Student: The target is a DUF7669 domain-containing protein from Clostridium: MSKEYNCRIEVREAAIAVITEKGENSFTPTEIIDYLRNKGTIYSESTIRTHIISRCCKNAPANHGSRYEDFERTDTGSYKVLGI

The starting design is this antibody Fv: VH: EVHLVESGGALVKPGGSLKLSCAASGFDFSKKVMSWVRQTPDKRLEWVATIFYKGSSSYYPDSVKGQFTISRDNAKNTLYLQMSSLKSEDTAMYYCSIREDLAMAYWGQGTSVTVSS VL: DVLMTQTPLSLPVSLGDQASISCKSSQSFLYLLGLTLLEWYLQKPGQSPKLLVYKVSNRFSGVPDRFSGSGSGTDFTLKISRVEAEDLGTYYCFQANFGTKAFGGGTKLEIK

Computed backbone of the complex, before any changes:
Amino acid sequence: MSKEYNCRIEVREAAIAVITEKGENSFTPTEIIDYLRNKGTIYSESTIRTHIISRCCKNAPANHGSRYEDFERTDTGSYKVLGI
Amino acid sequence: EVHLVESGGALVKPGGSLKLSCAASGFDFSKKVMSWVRQTPDKRLEWVATIFYKGSSSYYPDSVKGQFTISRDNAKNTLYLQMSSLKSEDTAMYYCSIREDLAMAYWGQGTSVTVSS
Amino acid sequence: DVLMTQTPLSLPVSLGDQASISCKSSQSFLYLLGLTLLEWYLQKPGQSPKLLVYKVSNRFSGVPDRFSGSGSGTDFTLKISRVEAEDLGTYYCFQANFGTKAFGGGTKLEIK
Repeated sequence: MSKEYNCRIEVREAAIAVITEKGENSFTPTEIIDYLRNKGTIYSESTIRTHIISRCCKNAPANHGSRYEDFERTDTGSYKVLGI
Repeated sequence: EVHLVESGGALVKPGGSLKLSCAASGFDFSKKVMSWVRQTPDKRLEWVATIFYKGSSSYYPDSVKGQFTISRDNAKNTLYLQMSSLKSEDTAMYYCSIREDLAMAYWGQGTSVTVSS
Repeated sequence: DVLMTQTPLSLPVSLGDQASISCKSSQSFLYLLGLTLLEWYLQKPGQSPKLLVYKVSNRFSGVPDRFSGSGSGTDFTLKISRVEAEDLGTYYCFQANFGTKAFGGGTKLEIK
């Protein structure tokens, strides 16, 4: 699998873990970054953030390169996991 | 190597307040999700609070929401639980724990809180 | 709220017996798309709880292989293939999925 696809998988798994710990389907990019860094991720903070806000976000702004519908932006800086 | 030591448990009257501490060592405290769990006299275990890295997010069951406040001081490697408006139902042994791999992998030995007239 | 029901409440055994402890959830974990945060803890007399199993079936570091967790949906089981004296105490299941995090009521493993 591509490096990009593996980052997508890690980000999605991290988001599910974070919202499960919260008991609420809501997360921020910082929460995901902190979780993945604690796990020893090979991906940079900017790569993780770009996946959350753009590549994996269904309703990313028109000038972003969305490719997956894993997340939806619910407010400034807040996201939810889709398909759960 | 991992050590968690709770303190601050006491006998208090109903309506009183108490602040518990959990001193941590042997790991990078700032990178761990931390929880408080209590054990009531009937031996039931109850999750009461979780706090994320740097105190960015905190979560509580409805039973203690608005009554308990979890906080952390990463510079002092210390976790806190501020309890207010204490009731007899809050009588318990209070444990702090580290969430690792989404589980409570390490627990302290507990501090005892008794709420009684 | 998610209720976790453990059976039996007390499980008398002889040393060397196989033991089986059930934990049933009021809501299905299958809806959560492959992430099931179901854990087992042992509390020995006078001690704090200790993690045995996490994510249904993963043994925590240092836990003997005579402990095994299994299950899916609403039904989860902890098995001990040969009970030893150090295994005596109270076993709790715990769920950490969406909504309420909750422990089961406990199962006391004790000598007949």

How does it sit?

Tutor: The structures and binding outcomes here are all computational predictions, not measurements. Each chain is numbered sequentially. The Fv lies mainly across two target helices. On the first, heavy-chain Arg99 forms a salt bridge with target Glu21, surrounded by heavy-chain Phe52 and Leu102 and light-chain Lys101. Light-chain Leu35, Leu37 and Phe98 cover target Ile16, Ile19 and Thr20. On the second, heavy-chain Tyr53 rests against target Asp34 and Tyr35, while heavy-chain Asp101 pairs with target Lys39.

Student: What happens with heavy-chain p.Arg99Thr and light-chain p.Leu33Asn?

Tutor: The variant ranks lower than the parent sequence, our running best. Threonine cannot reproduce the CDR-H3 salt bridge to target Glu21, and asparagine replaces a CDR-L1 leucine touching target Ile84. No reliable pose emerges, so either loss could be responsible.

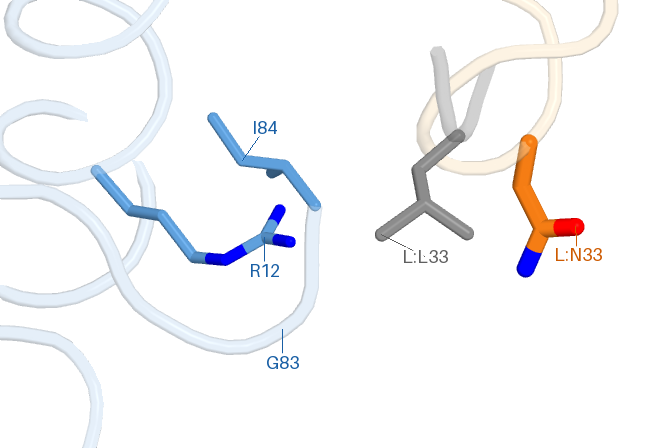
Light-chain p.Leu33Asn, laid onto the earlier pose near target Arg12 and Ile84, with the old side chain gray, the new one orange and target residues blue. Here and below, any dashes link polar atoms that lie close in one sampled model; the text goes by what most predictions agree on, which may be fewer bonds.

Student: And heavy-chain p.Phe52Lys/p.Tyr59Gly?

Tutor: It also ranks lower, with an uncertain placement. In the parent sequence, these CDR-H2 rings lie against target Lys22, and Phe52 also covers target Val18 and Glu21. Losing both probably strips away useful packing.

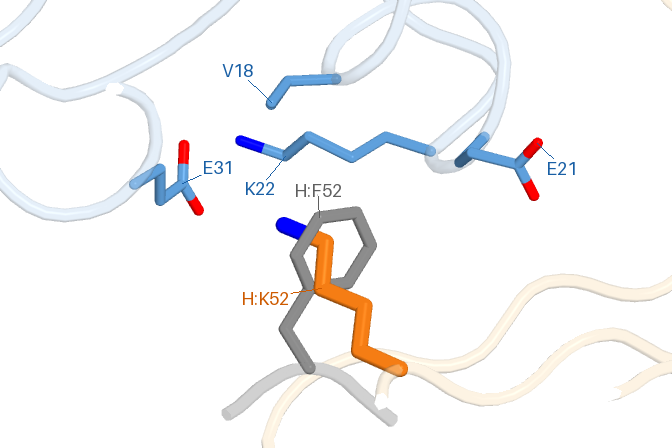
Heavy-chain p.Phe52Lys with target Val18, Glu21, Lys22 and Glu31.

Student: How about heavy-chain p.Thr50Lys with light-chain p.Phe98Trp?

Tutor: That pair ranks lower. Heavy-chain Thr50 only grazes target Glu21, while light-chain Phe98, in CDR-L3, leans on target Ile19 and Thr20. Both replacements are larger and might crowd the helix, but there is no dependable pose to check.

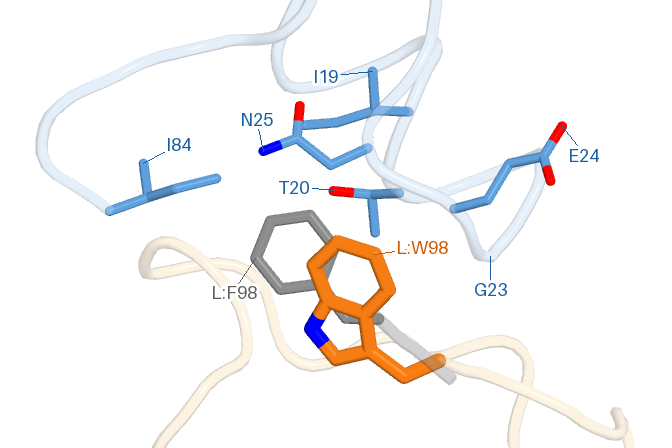
Light-chain p.Phe98Trp with target Ile19, Thr20 and Gly23.

Student: What of heavy-chain p.Phe52Asp/p.Tyr53Val with light-chain p.Leu35Val/p.Leu37Asn?

Tutor: The variant ranks lower, and its position is unresolved. The edits shrink side chains that cover both helices, from target Ile16 to Tyr35. Aspartate may also be repelled by target Glu21.

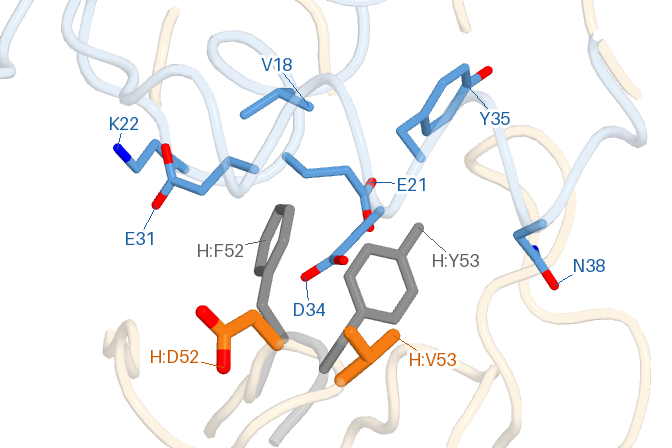
Heavy-chain p.Phe52Asp/p.Tyr53Val, laid onto the earlier pose near target Glu21, Asp34 and Tyr35.

Student: How does heavy-chain p.Phe52Tyr/p.Leu102Ile fare?

Tutor: It ranks lower, conservative as both edits are. Tyrosine adds a hydroxyl near target Val18 and Glu21, and isoleucine moves the branch of a CDR-H3 side chain lying on target Ala17 and Glu21. The fit may be sensitive to shape, though the pose is too uncertain to say.

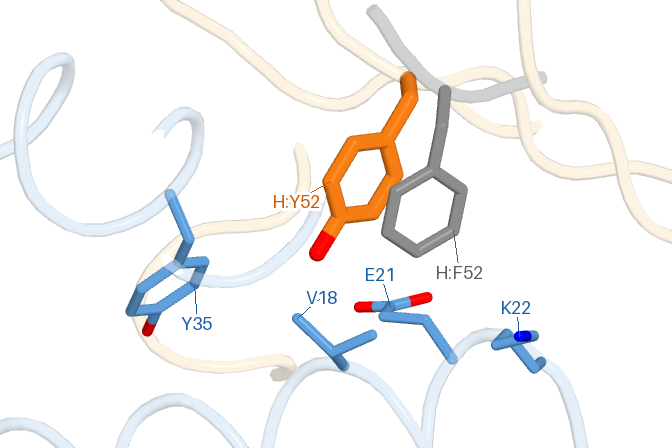
Heavy-chain p.Phe52Tyr with target Val18, Glu21, Lys22 and Tyr35.

Student: And heavy-chain p.Lys32Tyr with light-chain p.Lys101Phe?

Tutor: It ranks lower again, with no trustworthy pose. Heavy-chain Lys32 merely brushes target Asn38, but light-chain Lys101 hydrogen-bonds to the backbone of target Thr20 and Glu21. Carbonyls exposed at a helix end suit a positive donor, and phenylalanine is neither charged nor a donor, making it the likelier cause.

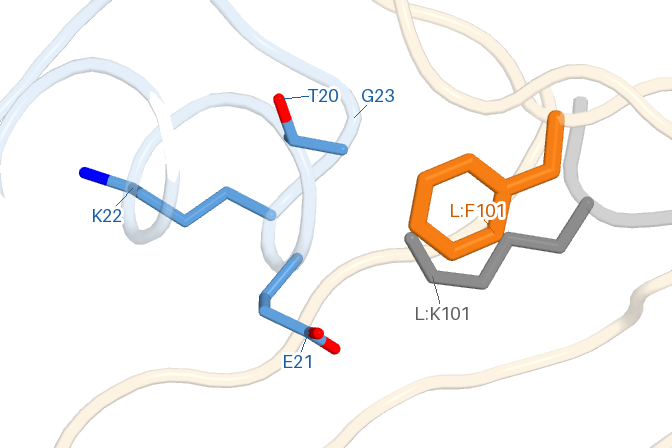
Light-chain p.Lys101Phe with target Thr20, Glu21, Lys22 and Gly23.

Student: What does heavy-chain p.Phe52Met/p.Arg99Ser do?

Tutor: It ranks about level with the parent sequence, which stays. Methionine only skims target Val18 and Glu21, and serine replaces the Glu21 salt bridge with a hydrogen bond. The bridge to target Lys39 goes too, but heavy-chain Tyr53 gains packing on target Asn38 and heavy-chain Tyr59 bonds to target Glu31, perhaps compensating.

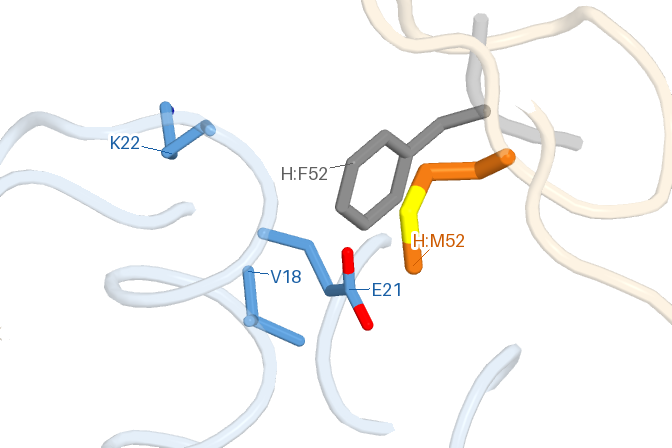
Heavy-chain p.Phe52Met with target Val18, Glu21 and Lys22.

Student: And heavy-chain p.Phe52Ile/p.Asp101Asn?

Tutor: The ranking hardly moves, so neither edit is kept. Isoleucine retains packing on target Glu21, joined by heavy-chain Thr50 and Tyr59, while neutral asparagine loses target Lys39. Apparently both the ring and that salt bridge are dispensable.

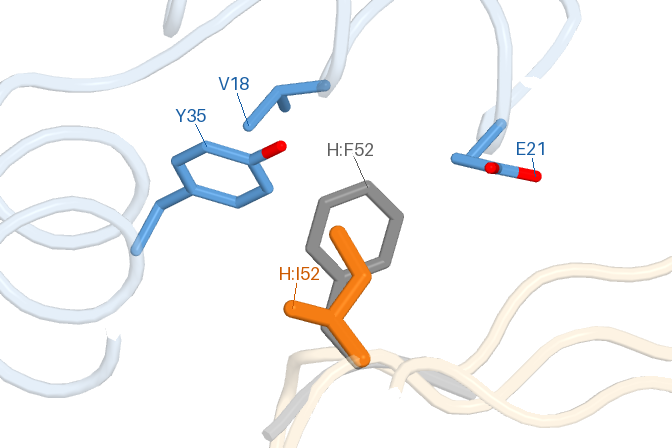
Heavy-chain p.Phe52Ile, with the old binder laid onto the new pose near target Val18, Glu21 and Tyr35.

Student: What about heavy-chain p.Leu102Glu with light-chain p.Asn97Arg?

Tutor: This ranks about the same, and the parent sequence stands. Glutamate still touches target Ala17, but trades packing on target Glu21 for a hydrogen bond to target Tyr35 and a salt bridge with target Lys39. Arginine, like asparagine, scarcely reaches target Thr20. The new bonds may only repay the cost of taking a charge out of water.

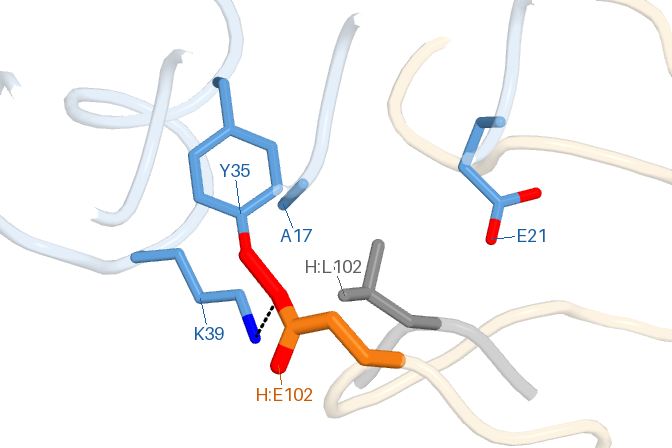
Heavy-chain p.Leu102Glu with target Ala17, Glu21, Tyr35 and Lys39.

Student: How does light-chain p.Ala96Lys do?

Tutor: It ranks higher and becomes the parent sequence. Alanine at this CDR-L3 position hardly reaches target Thr20, whereas lysine lies against it. Nearby, heavy-chain Thr50 gains a hydrogen bond to target Glu21, and heavy-chain Phe52 leaves target Val18 and Lys22. The lone edit earns the credit, plausibly through longer reach and a positive charge near the acidic helix end.

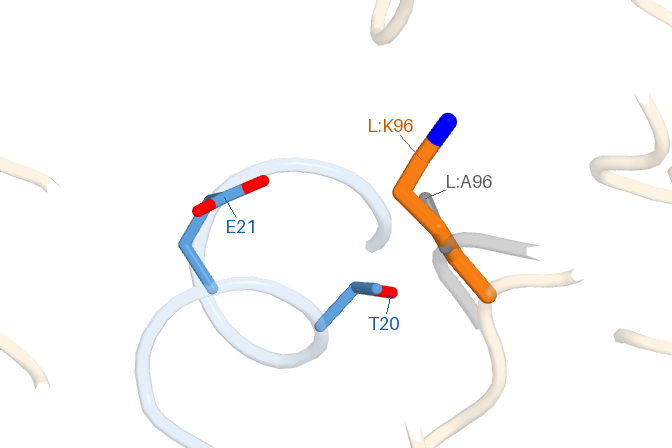
Light-chain p.Ala96Lys, with the old binder laid onto the new pose near target Thr20 and Glu21.

Student: And heavy-chain p.Asp28Thr/p.Phe52Met/p.Lys54Ser/p.Arg99Lys?

Tutor: The variant ranks higher, and all four edits carry forward. Ser54 hydrogen-bonds to target Asp34, where the lysine had no stable contact. Met52 keeps the packing on target Glu21, Lys99 keeps the salt bridge, and position 28 stays clear of the target. Heavy-chain Tyr59 also bonds to target Glu31. The serine is an appealing explanation, but it is not isolated.

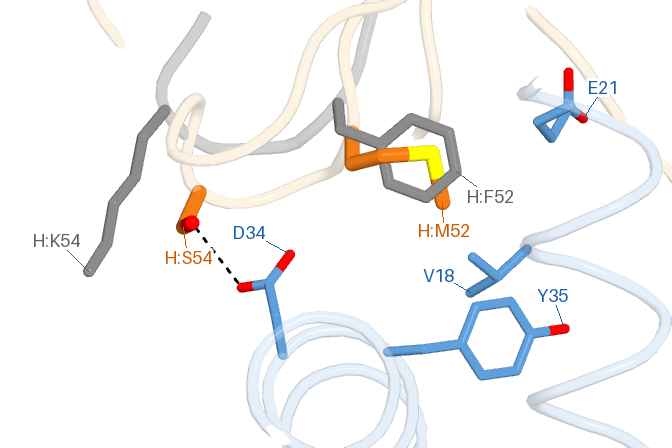
Heavy-chain p.Phe52Met/p.Lys54Ser with target Val18, Glu21, Asp34 and Tyr35.

Student: What comes of heavy-chain p.Tyr53Lys/p.Leu102Trp with light-chain p.Leu35Ser/p.Leu37Thr?

Tutor: It ranks far lower and has no convincing pose. The tyrosine covering target Tyr35 and Asn38 is gone, bulky tryptophan may not fit against target Ala17, Thr20 and Glu21, and small polar residues replace the leucines by target Ile16 and Thr20. Any of these could contribute.

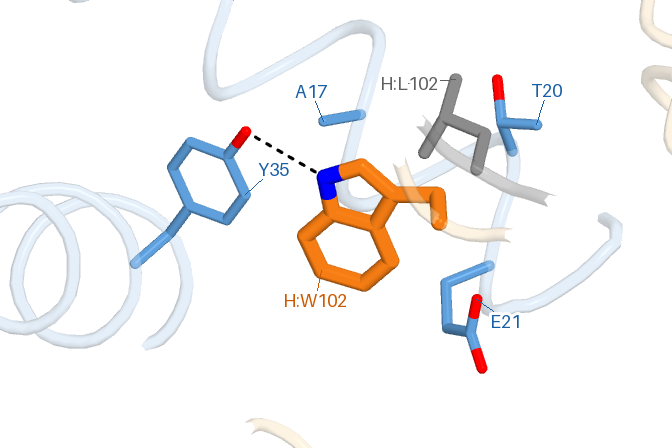
Heavy-chain p.Leu102Trp with target Ala17, Thr20, Glu21 and Tyr35.

Student: And heavy-chain p.Thr28Asp/p.Ser54Asn with light-chain p.Lys96Ala/p.Thr100Ser?

Tutor: This one ranks lower. Heavy-chain Asn54 loses the bond to target Asp34, and light-chain Ala96 gives up the packing on target Thr20. Heavy-chain position 28 remains out of contact, and light-chain position 100 still just grazes target Gly23. The result fits the lysine's earlier benefit, though the serine may matter too.

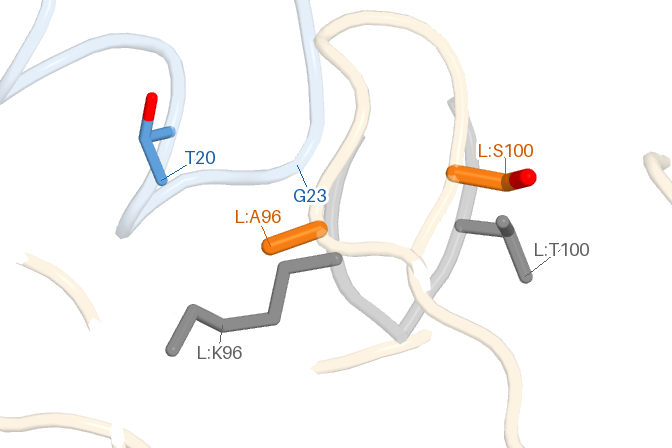
Light-chain p.Lys96Ala/p.Thr100Ser with target Thr20 and Gly23.

Student: How does light-chain p.Tyr31Asn/p.Leu33Asp turn out?

Tutor: It ranks higher, giving a new parent sequence. Leu33, by now resting on target Ile16, gives way to an aspartate that forms a salt bridge with target Arg12. Asn31 lightly touches target Gly83 and Ile84, where tyrosine had no lasting contact. The charge pair probably helps offset light-chain Phe98 losing contact with target Ile19 and Glu24.

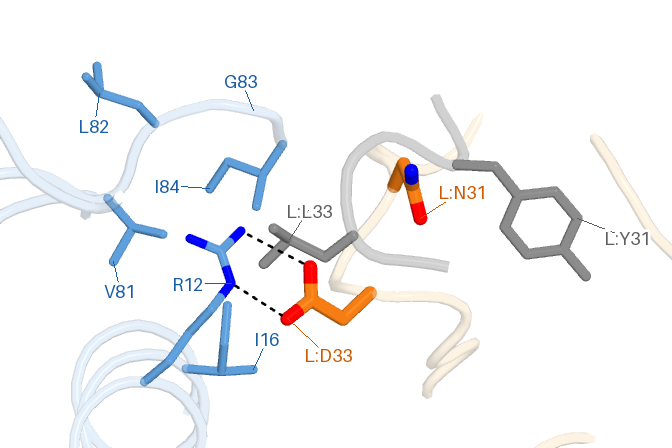
Light-chain p.Tyr31Asn/p.Leu33Asp with target Arg12, Ile16, Gly83 and Ile84.

Student: Then light-chain p.Asp33Leu/p.Leu37Val?

Tutor: That ranks lower. The salt bridge with target Arg12 disappears, and the restored leucine only skims target Ile16. Valine also loosens the contact with target Thr20, so this variant alone cannot separate the two effects.

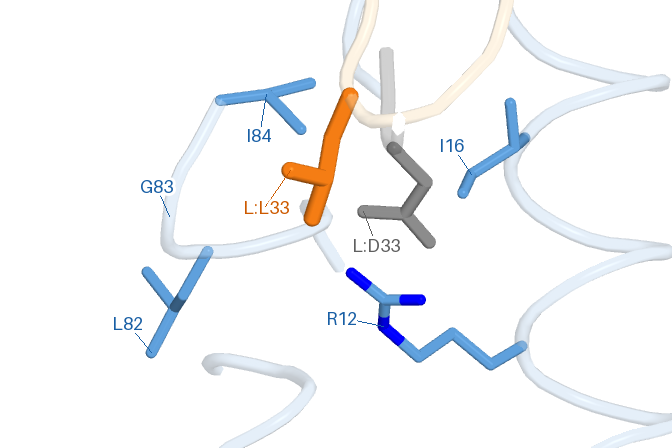
Light-chain p.Asp33Leu with target Arg12, Ile16 and Ile84.

Student: And light-chain p.Phe29Val/p.Leu37Val?

Tutor: This variant ranks higher and takes over as the parent sequence. Position 29 has no steady target contact before or after, and Val37 again only brushes target Thr20, so their own contacts don't explain the gain. CDR-L1 may settle differently: light-chain Leu32 now meets target Ile19, while heavy-chain Leu102 shifts from target Ala17 to Thr20. Since Val37 is tolerated here, losing Asp33 looks like the main cost in the previous variant.

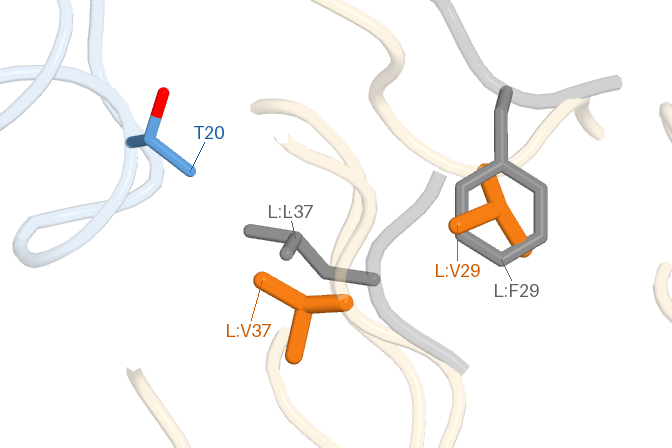
Light-chain p.Phe29Val/p.Leu37Val, with the old binder laid onto the new pose near target Thr20.

Student: What about light-chain p.Leu35Thr?

Tutor: It ranks far lower and is not kept. Leucine rests on target Ala17, while the shorter, more polar threonine makes no lasting contact. Light-chain Asp33 also loses target Arg12, light-chain Lys96 loses its bond to the target Thr20 backbone, and heavy-chain Tyr53 lifts off target Asp34. This leucine seems to steady the wider interface, consistent with the lower ranks of the variants carrying valine or serine there.

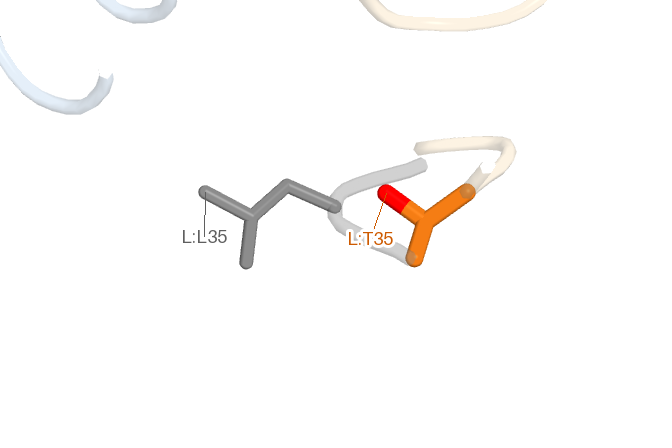
Light-chain p.Leu35Thr, with the old binder laid onto the new pose and no target residue near enough to draw.

Student: Which design is best overall?

Tutor: It carries heavy-chain p.Asp28Thr/p.Phe52Met/p.Lys54Ser/p.Arg99Lys and light-chain p.Phe29Val/p.Tyr31Asn/p.Leu33Asp/p.Leu37Val/p.Ala96Lys, and ranks far higher than the start, with a confidently predicted interface: VH: EVHLVESGGALVKPGGSLKLSCAASGFTFSKKVMSWVRQTPDKRLEWVATIMYSGSSSYYPDSVKGQFTISRDNAKNTLYLQMSSLKSEDTAMYYCSIKEDLAMAYWGQGTSVTVSS VL: DVLMTQTPLSLPVSLGDQASISCKSSQSVLNLDGLTVLEWYLQKPGQSPKLLVYKVSNRFSGVPDRFSGSGSGTDFTLKISRVEAEDLGTYYCFQKNFGTKAFGGGTKLEIK

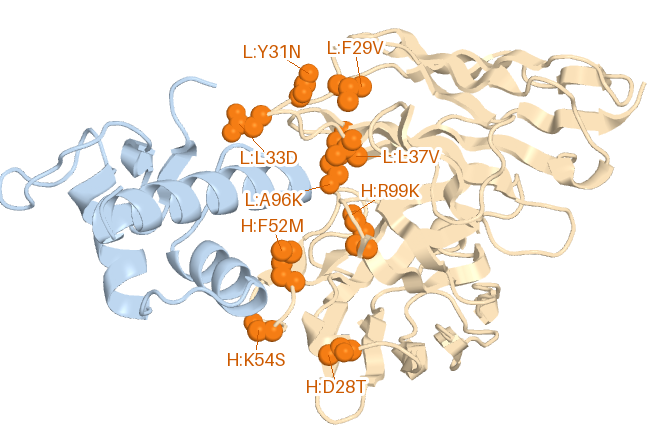
The whole final complex, with the target pale blue, the binder pale orange and side chains that differ from the start as orange spheres.

Student: So what does this target want from a binder?

Tutor: The predictions favor positive hydrogen-bond donors around the end of the first helix. In the best design, heavy-chain Lys99 and light-chain Lys96 pair with target Glu21, and light-chain Lys96 and Lys101 bond to the target backbone from Thr20 to Lys22. Further back along that helix, target Arg12 suits an acid, light-chain Asp33.

Between those charges, they favor leucine-sized hydrophobic cover, above all light-chain Leu35 on target Ala17, alongside heavy-chain Leu102 on target Thr20 and Glu21. Light-chain Phe98 lies over the target loop from Gly23 to Asn25. On the second helix, hydroxyls and rings fit: heavy-chain Ser54 bonds to target Asp34, heavy-chain Tyr59 bonds to target Glu31, and heavy-chain Tyr53 covers target Asp34, Tyr35 and Asn38.

The clearest thing to avoid is a shorter or polar residue at light-chain position 35. With less certainty, because the edits come in groups, the predictions also disfavor removing light-chain Asp33, Lys96 or Lys101, adding bulk at heavy-chain position 102 or light-chain position 98, and putting polar or charged side chains at heavy-chain position 52. A salt bridge to target Lys39 appears optional.